The target is a cyclophilin-family protein from Alphaproteobacteria, a relative of the enzymes that interconvert cis and trans peptide bonds preceding proline. Its binding site consists mostly of loops, around a few strand residues.

Target sequence: MIVPDDGIRRVLLSTDDGDMTIAVDGVRAPASAGYFLGEVRAGRFDGTSFYRIATLANQEPGQPAAIEIVQGGGRQPLAPTSPIIPHESTRDTGLRHRRGAISLGRFAPGAVYGGFFLCASDQPALDFGGGRQPDGQGFAAFGMIAEGLDLLDRLFARAESQEILRHEIPIRRIILL

The starting design is a 75-residue minibinder: MKKKWKTIVIEIGDYFVFISGEKATEKLPKKVEEKIKEIIASDKKGTIKDNGIFITVRKKDDTDPLEPLPVYKID

A model of the two together, with the target as the first chain:
């Protein structure tokens, strides 16, 4: 059962290259924040990785609305028992994909998959009305890096010539503070 | 209060079919069902847009939820 979170919570994300603190906004995005914090409480991010870095230079040619993101967490496909959560669009929440935003990947609005991404720069294509997905619903941003934008930049700098990293970057832990 | 965007998931073999929209329903027009079968038979993925409903066909082992998908038209 996904329990919405109606508060601002902080998590610490730890890597071998340093730590970041992320403010998770359950006031504006309770369903998305609740889902993410549920995975944190269950320890499901511990020992996962950042496994994909998309840059303007390494994306497949011809893709609409190229993005700059660092993606990590679970890589499991949506399971039949995975919940569909309310899609909390950036129009409804006001939480846009600014540099440092954390957001949920999804296969369709609300069909989340156990992973997340961090915006290396402002990503309006991922907002409601943006061109990244044909449904026009964007992605559900649910927080911001509060401390450690320098770590985000160090992670982004580890991009490879392809989006999927051959040398993944371990996520040691994500814990509630 | 705004009408809520819904997403329904259906499994067909090695594929997930997501039906999204304010009026999303499992009872799809026959032409939409035929297009879904065509996409699956071709081992492809993509989105069908029909009357404000978006139907997204993906393989179950797809791990790229940020990939922009091709759009298929219903003729």
């Amino acid at each position: 059962m996904i329990v919405p979170d109606d508060g601002i919570r902080r998590v610490l994300l730890s890597t071998d290259d340093g730590d970041m603190t992320i403010a998770v906004d359950g006031v504006r995005a309770p369903a998305s924040a609740g889902y993410f914090l549920g995975e944190v409480r269950a320890g499901r991010f511990d020992g996962t990785s950042f496994y994909r870095i998309a840059t303007l230079a390494n994306q497949e040619p011809g893709q609409p609305a190229a993005i700059e993101i660092v993606q990590g967490g679970g890589r499991q496909p949506l399971a039949p028992t995975s919940p569909i959560i309310p899609h909390e669009s950036t129009r409804d929440t006001g939480l846009r994909h600014r540099r440092g935003a954390i957001s949920l990947g999804r296969f369709a609005p609300g069909a989340v998959y156990g992973g997340f991404f961090l915006c290396a720069s402002d990503q309006p294509a991922l907002d409601f009305g943006g061109g990244r997905q044909p449904d026009g619903q964007g992605f559900a941003a649910f927080g911001m890096i509060a401390e450690g934008l320098d770590l985000l930049d160090r992670l982004f700098a580890r991009a490879e010539s392809q989006e999927i990293l051959r040398h993944e970057i371990p996520i040691r832990r994500i814990i509630l503070l | 209060m705004k009408k809520k965007w819904k997403t329904i998931v259906i499994e067909i073999g090695d594929y997930f079919v997501f039906i999204s929209g304010e009026k999303a329903t499992e009872k799809l027009p026959k032409k939409v069902e035929e297009k879904i079968k065509e996409i699956i038979a071709s081992d492809k993925k993509g989105t069908i847009k029909d009357n404000g409903i978006f139907i997204t066909v993906r393989k179950k082992d797809d791990t790229d939820p940020l990939e922009p998908l091709p759009v298929y038209k219903i003729d």

All structures and binding outcomes here are computed, and none has been measured.

At the outset, binder Leu66 lies against target Phe117 and Phe139. From the binder's strands, Phe16 reaches target residues 78–80, Phe18 meets Phe107, Ala108 and Ala111, and Phe54 rests on Pro134 and Asp135. Mutations always refer to the binder, and each mutant is made from, and compared with, the best design so far, called the incumbent.

It would seem that Asp50Tyr, Asp64Pro and Pro65Thr together leave predicted affinity higher. Loop residue 64 gives up a salt bridge to target Arg52 and, as proline, settles against Arg75, Phe107 and Tyr113. Residue 65, which formerly touched the latter two, now lies against Arg52. The loop thus presents a proline to the aromatic patch one position earlier, plausibly with a better fit, while Tyr50 makes no lasting contact. This mutant becomes the incumbent.

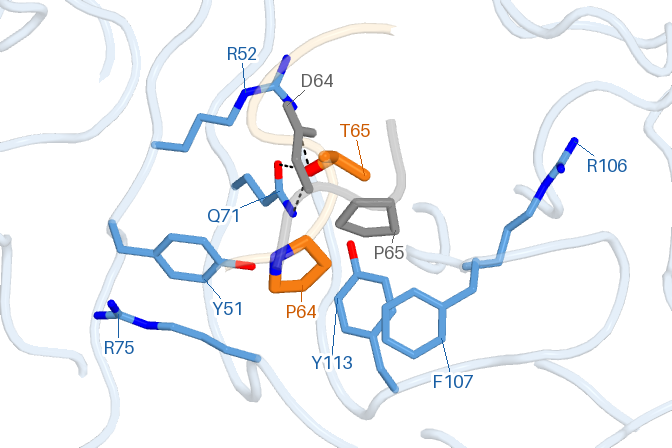
Pro65Thr and Asp64Pro near target Arg52, Arg75, Phe107 and Tyr113, with old side chains gray, new ones orange and target residues blue. The close-ups each come from a single predicted structure, whose polar contacts are dashed; the text goes by what most predictions agree on, which may be fewer bonds.

Versus the incumbent, the mutant with Phe54Leu, Thr63Ser and Pro68Leu is predicted to bind far worse. The smaller strand residue at 54 loses target Pro134, Ser63 loses Tyr51, and Leu68 keeps only target Pro64 of its former partners Gln63, Pro64 and Arg132. Packing thins in three places, so no single mutation can be blamed.

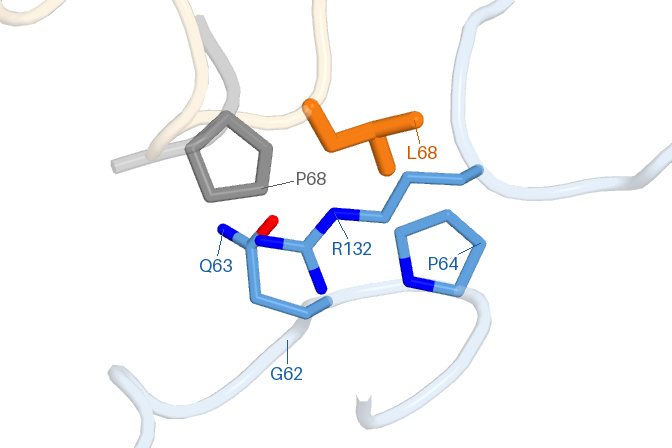
Pro68Leu beside target Gln63, Pro64 and Arg132.

With Glu11Ala, Thr56Asp, Arg58Tyr and Glu67Asn, predicted binding improves. Glu67 sat near the like charge of target Glu60, whereas neutral Asn67 hydrogen-bonds to Arg52 and Arg132 and touches Gln63. That exchange is the likeliest explanation, though it is not isolated. Tyr58 lies on target Phe107 as the arginine did, Ala11 has no steady partner, and Asp56 comes unfavorably close to Asp135. All four mutations are carried forward.

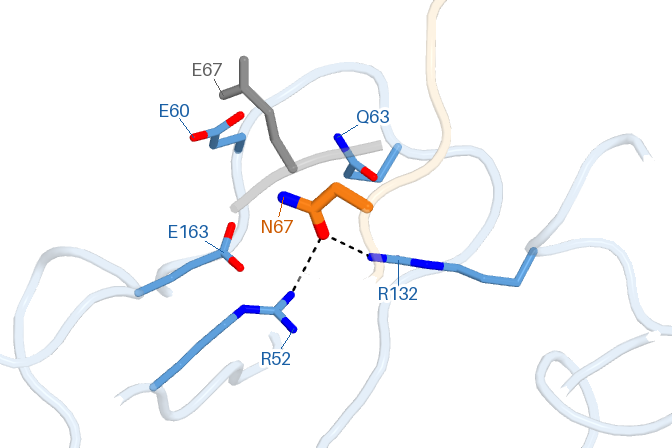
Glu67Asn among target Arg52, Glu60, Gln63 and Arg132.

Phe54Leu, Thr65Ser, Leu66Met and Asn67Tyr appear to lower predicted affinity. Leu66 occupied a pocket formed by target Gln71, Gly105, Phe117 and Phe139, but Met66 lies elsewhere, against Arg52, Glu163 and Ile164. Tyr67 loses both arginine hydrogen bonds, Ser65 shifts its backbone bond from Arg52 to Arg132, and Leu54 again misses Pro134. The loop seems to have been unseated.

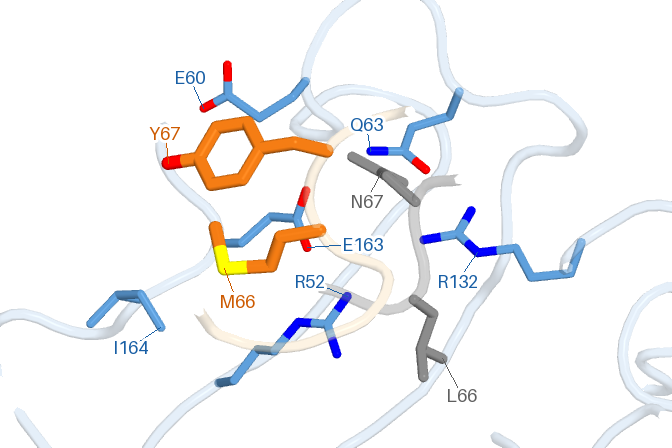
Leu66Met and Asn67Tyr near target Arg52, Glu60, Glu163 and Ile164, with the old binder superimposed on the new pose.

Against the incumbent, the combination of Asp56Ser, Thr65Gln and Asn67His is expected to bind worse. Ser56 removes the like-charge pairing with target Asp135, and Gln65 keeps the backbone bond to Arg52 but loses its packing there. His67 trades the two arginines for a hydrogen bond to Glu163. Any electrostatic relief seems insufficient to offset the changes in the loop.

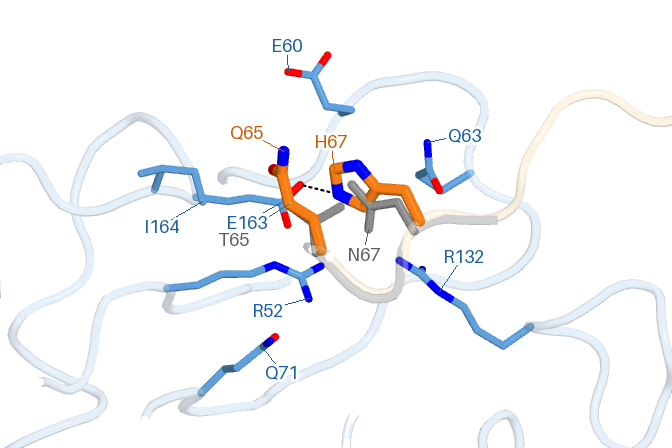
Asn67His and Thr65Gln near target Arg52, Glu60, Arg132 and Glu163.

On the matter of Gly46Glu, Asp61Thr, Pro64Lys and Asn67Asp, predicted binding is essentially unaffected. Lys64 leaves the aromatic patch for a salt bridge with target Glu60, while binder Thr65 moves onto Arg106 and Phe107. Asp67 forms salt bridges with both arginines but also approaches Glu60 and Glu163, so gains and costs may cancel. Glu46 and Thr61 have no steady partners, and the incumbent stays.

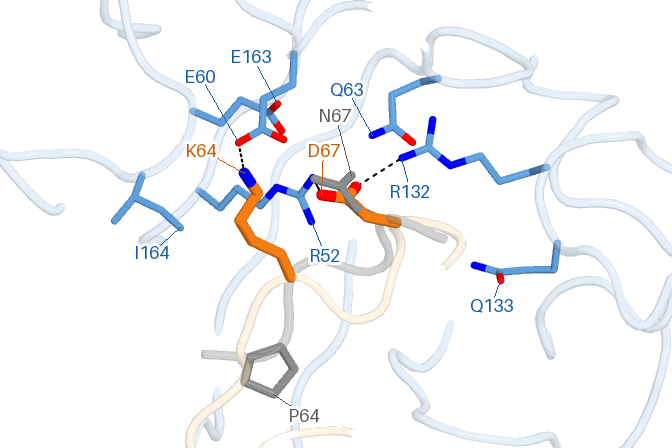
Asn67Asp and Pro64Lys among target Arg52, Glu60, Arg132 and Ile164.

It would seem that Phe18Ser, Lys60Val, Asp61Thr and Pro64Leu leave modelled affinity lower. The strand's Phe18 covered target Phe107, Ala108 and Ala111, whereas serine only grazes Ala108. Leu64 moves from the aromatic patch to Arg52 and Ile164, and loop residues 60 and 61 remain peripheral. Uncovering nonpolar surface is a plausible cost.

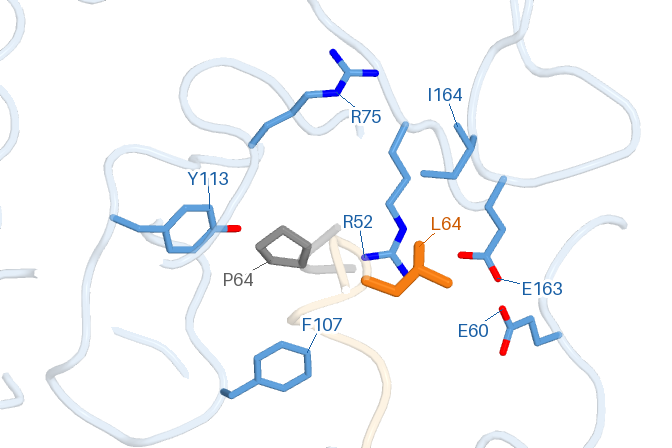
Pro64Leu with target Arg52, Phe107, Tyr113 and Ile164.

Versus the incumbent, the mutant carrying Met1Glu, Asp61Tyr, Pro64Tyr and Asn67Asp is predicted to bind about equally well. Tyr64 turns to target Ile164, and binder Thr65 takes over Phe107 and Tyr113. Asp67 again pairs with both arginines, Tyr61 gains Gln76, and Glu1 has no partner. The loop apparently has a second workable arrangement, but the incumbent is retained.

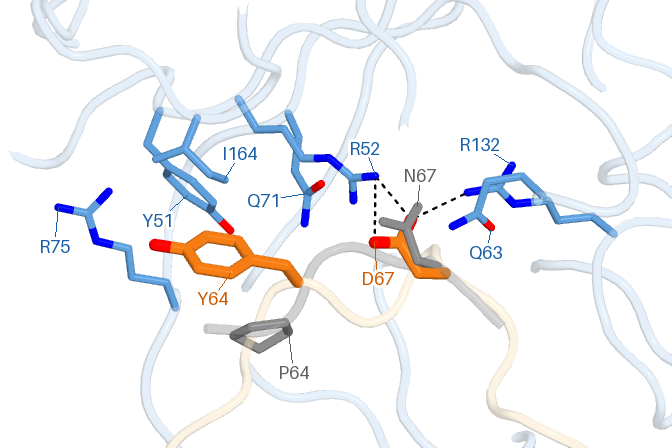
Asn67Asp and Pro64Tyr near target Arg52, Arg132 and Ile164.

With Thr7Gly, Phe16His and Pro68Arg, predicted binding suffers greatly. In the first strand, Thr7 lay against target Ile84 and hydrogen-bonded to the backbone of Pro109; glycine has no side chain and keeps neither contact. His16 exchanges Pro80 for Leu78, and Arg68 loses Arg132 despite new hydrogen bonds nearby. The whole binder shifts, suggesting that the lost contacts helped to position it.

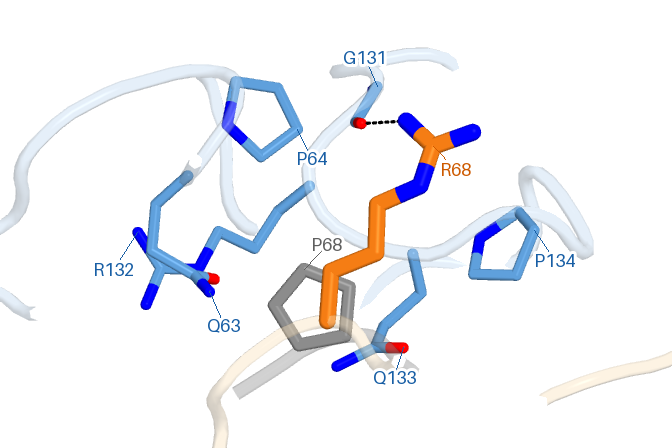
Pro68Arg beside target Gln63, Pro64, Gly131 and Pro134.

Phe16Ser, Phe54Asp and Lys60Arg appear to leave computed affinity much lower. Ser16 loses target Pro80, and Asp54 loses Pro134 while placing a negative charge beside Asp135. Arg60, like the lysine, only brushes the surface. Aromatic rings stack well on prolines, and removing two such pairs probably explains much of the decline.

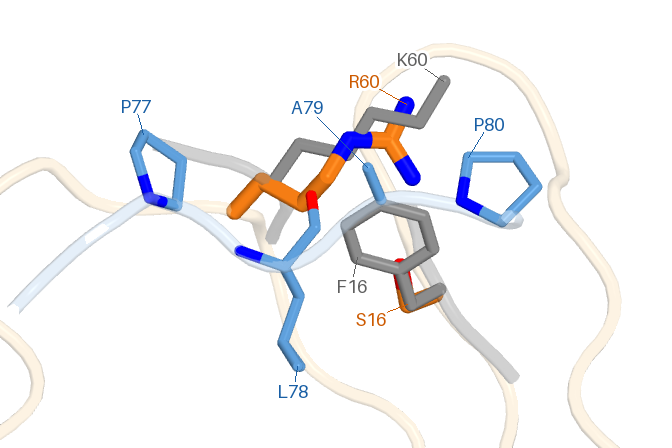
Phe16Ser and Lys60Arg beside target Pro77, Leu78, Ala79 and Pro80.

Compared with the incumbent, the mutant with Phe18Tyr, Thr47Met and Pro64Trp is expected to bind far worse. The original residues touched, respectively, the target's Ala108 region, Pro134 and the aromatic patch. All three replacements are larger, so crowding is conceivable, but the complex cannot be modelled reliably enough to identify a cause.

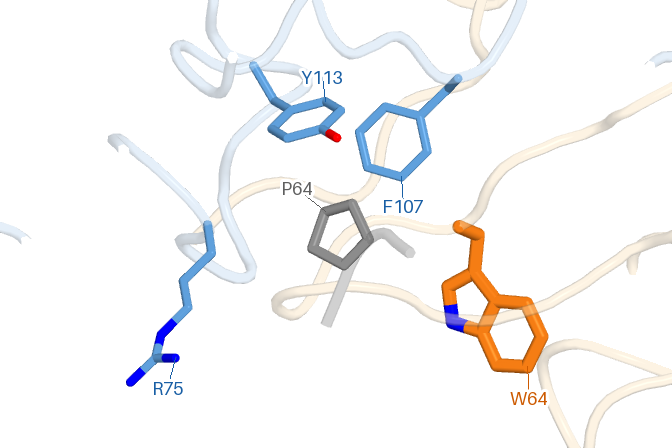
Pro64Trp superimposed on the earlier pose, beside target Arg75, Phe107 and Tyr113.

As for Thr7Phe, Lys60Tyr, Thr65Met and Pro68Gln, predicted binding falls sharply. Phe7 keeps target Ile84 but cannot hydrogen-bond to Pro109. It also takes Ala108 and Ala111 from binder Phe18, so the added bulk seems to displace existing packing. Met65 leaves Arg52, Gln68 loses Arg132 as the other replacements of Pro68 did, and Tyr60 hardly reaches the target.

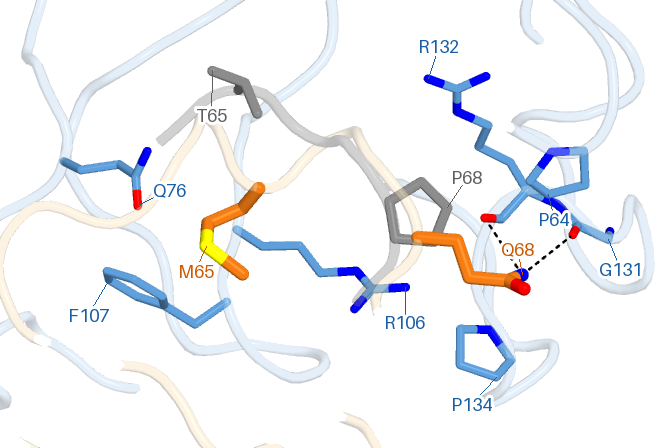
Pro68Gln and Thr65Met near target Pro64, Gln76, Arg132 and Pro134.

It would seem that Phe54Leu, Asp56Glu, Asp61Asn and Leu66Lys leave predicted affinity far lower. This time Leu54 keeps both target Pro134 and Asp135, and the contacts at 56 and 61 hardly change. Lys66, however, abandons the pocket and finds no steady partner. Burying a charge against Phe117 and Phe139 would be costly, which makes this mutation the leading suspect.

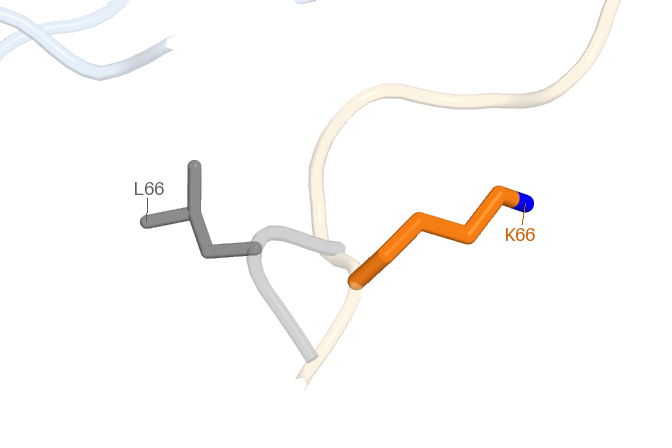
Leu66Lys, with the old binder superimposed on the new pose and no target residue near enough to show.

Versus the incumbent, the combination of Phe16Tyr, Phe18Asp, Pro64Arg and Thr65Ile is predicted to bind much worse. Arg64 pairs with target Glu60, and Ile65 leaves Arg52 to cover the aromatic patch. Tyr16 and Asp18 gain hydrogen bonds to the target backbone, but the former loses Pro80 and the latter Phe107 and Ala111. New polar contacts apparently cannot replace the nonpolar packing of the two phenylalanines.

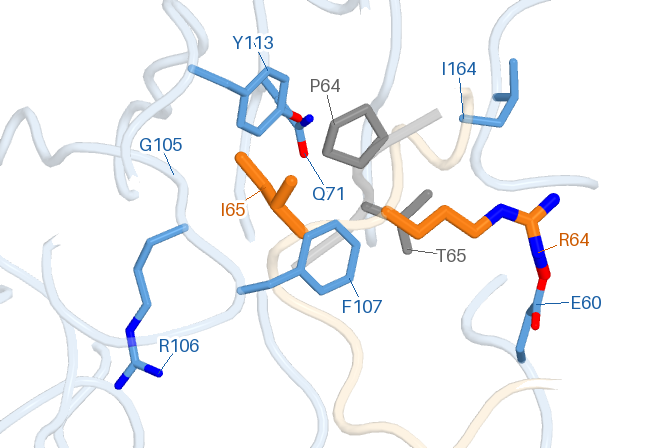
Thr65Ile and Pro64Arg near target Glu60, Phe107, Tyr113 and Ile164.

On the matter of Lys3Tyr, Pro64Leu and Val71Met, predicted binding suffers badly. Lys3 had no steady partner, Pro64 sat on the aromatic patch, and the strand residue Val71 touched target Pro134. No dependable pose emerges, so contacts cannot explain the result. An earlier mutant could still be modelled with Pro64Leu, which suggests that the other mutations contribute.

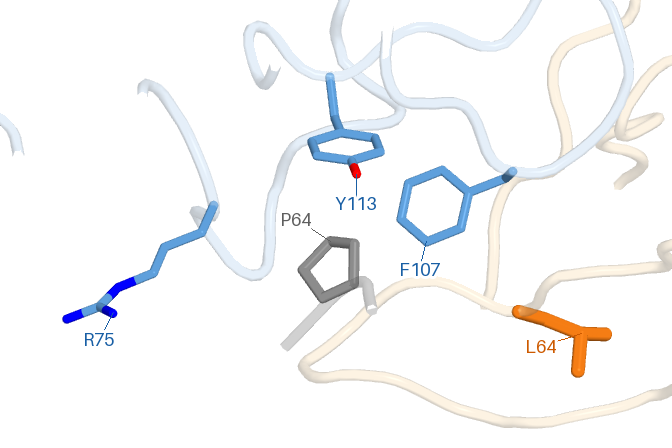
Pro64Leu superimposed on the earlier pose, beside target Arg75, Phe107 and Tyr113.

Val9Ala, Pro64Lys, Thr65Gly and Asn67Thr appear to leave computed affinity about where it was. Lys64 again pairs with target Glu60 and adds a backbone bond to Tyr113, while Gly65 loses Arg52. Thr67 retains the hydrogen bond to Arg52, and the backbone of binder Leu66 picks up Arg132. Ala9, like the valine, only skims the target. These exchanges seem to balance, and the incumbent stands.

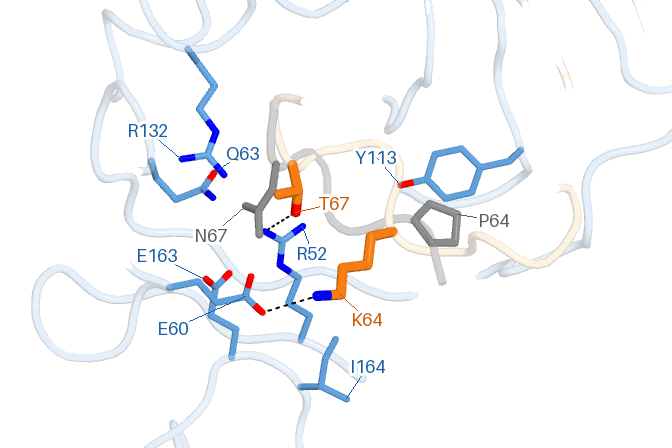
Pro64Lys and Asn67Thr among target Arg52, Glu60, Tyr113 and Arg132.

Against the incumbent, the mutant with Lys2Asn, Val9Ala and Glu33Lys is predicted to bind better. In the first strand, Ala9 now rests on target Pro80, which valine only grazed. Asn2 gives up a salt bridge to Asp92, and helix residue 33 has no steady contact before or after. A smaller residue may let the strand approach more closely, but Ala9 made no such contact in the previous mutant, so the gain is only partly explained. All three mutations are kept.

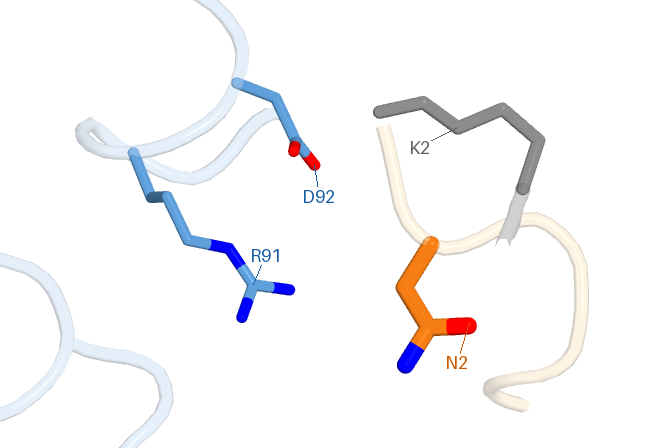
Lys2Asn near target Arg91 and Asp92, with the old binder superimposed on the new pose.

This last mutant is the best overall, with a confidently modelled interface and far better predicted binding than the starting design. It carries Lys2Asn, Val9Ala, Glu11Ala, Glu33Lys, Asp50Tyr, Thr56Asp, Arg58Tyr, Asp64Pro, Pro65Thr and Glu67Asn.

Final sequence: MNKKWKTIAIAIGDYFVFISGEKATEKLPKKVKEKIKEIIASDKKGTIKYNGIFIDVYKKDDTPTLNPLPVYKID

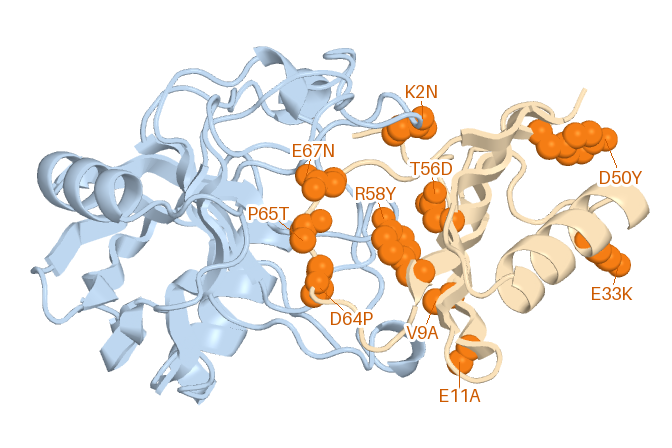
The final complex, with the target pale blue, the binder pale orange and side chains that differ from the start as orange spheres.

Because every mutant combines several changes, preferences at single positions remain inferences. In the binder's loop, the predictions favor leucine at 66 for the target's Phe117 and Phe139 pocket, a small polar residue at 67 for Arg52 and Arg132, and proline at 68 against Arg132. Asparagine serves at 67, with aspartate and threonine apparently tolerated. Proline at 64 followed by threonine suits the Phe107 and Tyr113 patch and Arg52, although lysine or tyrosine at 64 can match it when accompanied by other loop changes.

On the strands, the predictions favor threonine at 7 for target Ile84 and the Pro109 backbone, and phenylalanines at 16, 18 and 54 for Pro80, the Phe107 to Ala111 surface and Pro134, respectively. They weigh against a charge at 66, bulky rings at 67, and smaller or more polar replacements for those phenylalanines. Above all, they favor keeping the target's nonpolar surfaces covered over trading that cover for extra hydrogen bonds.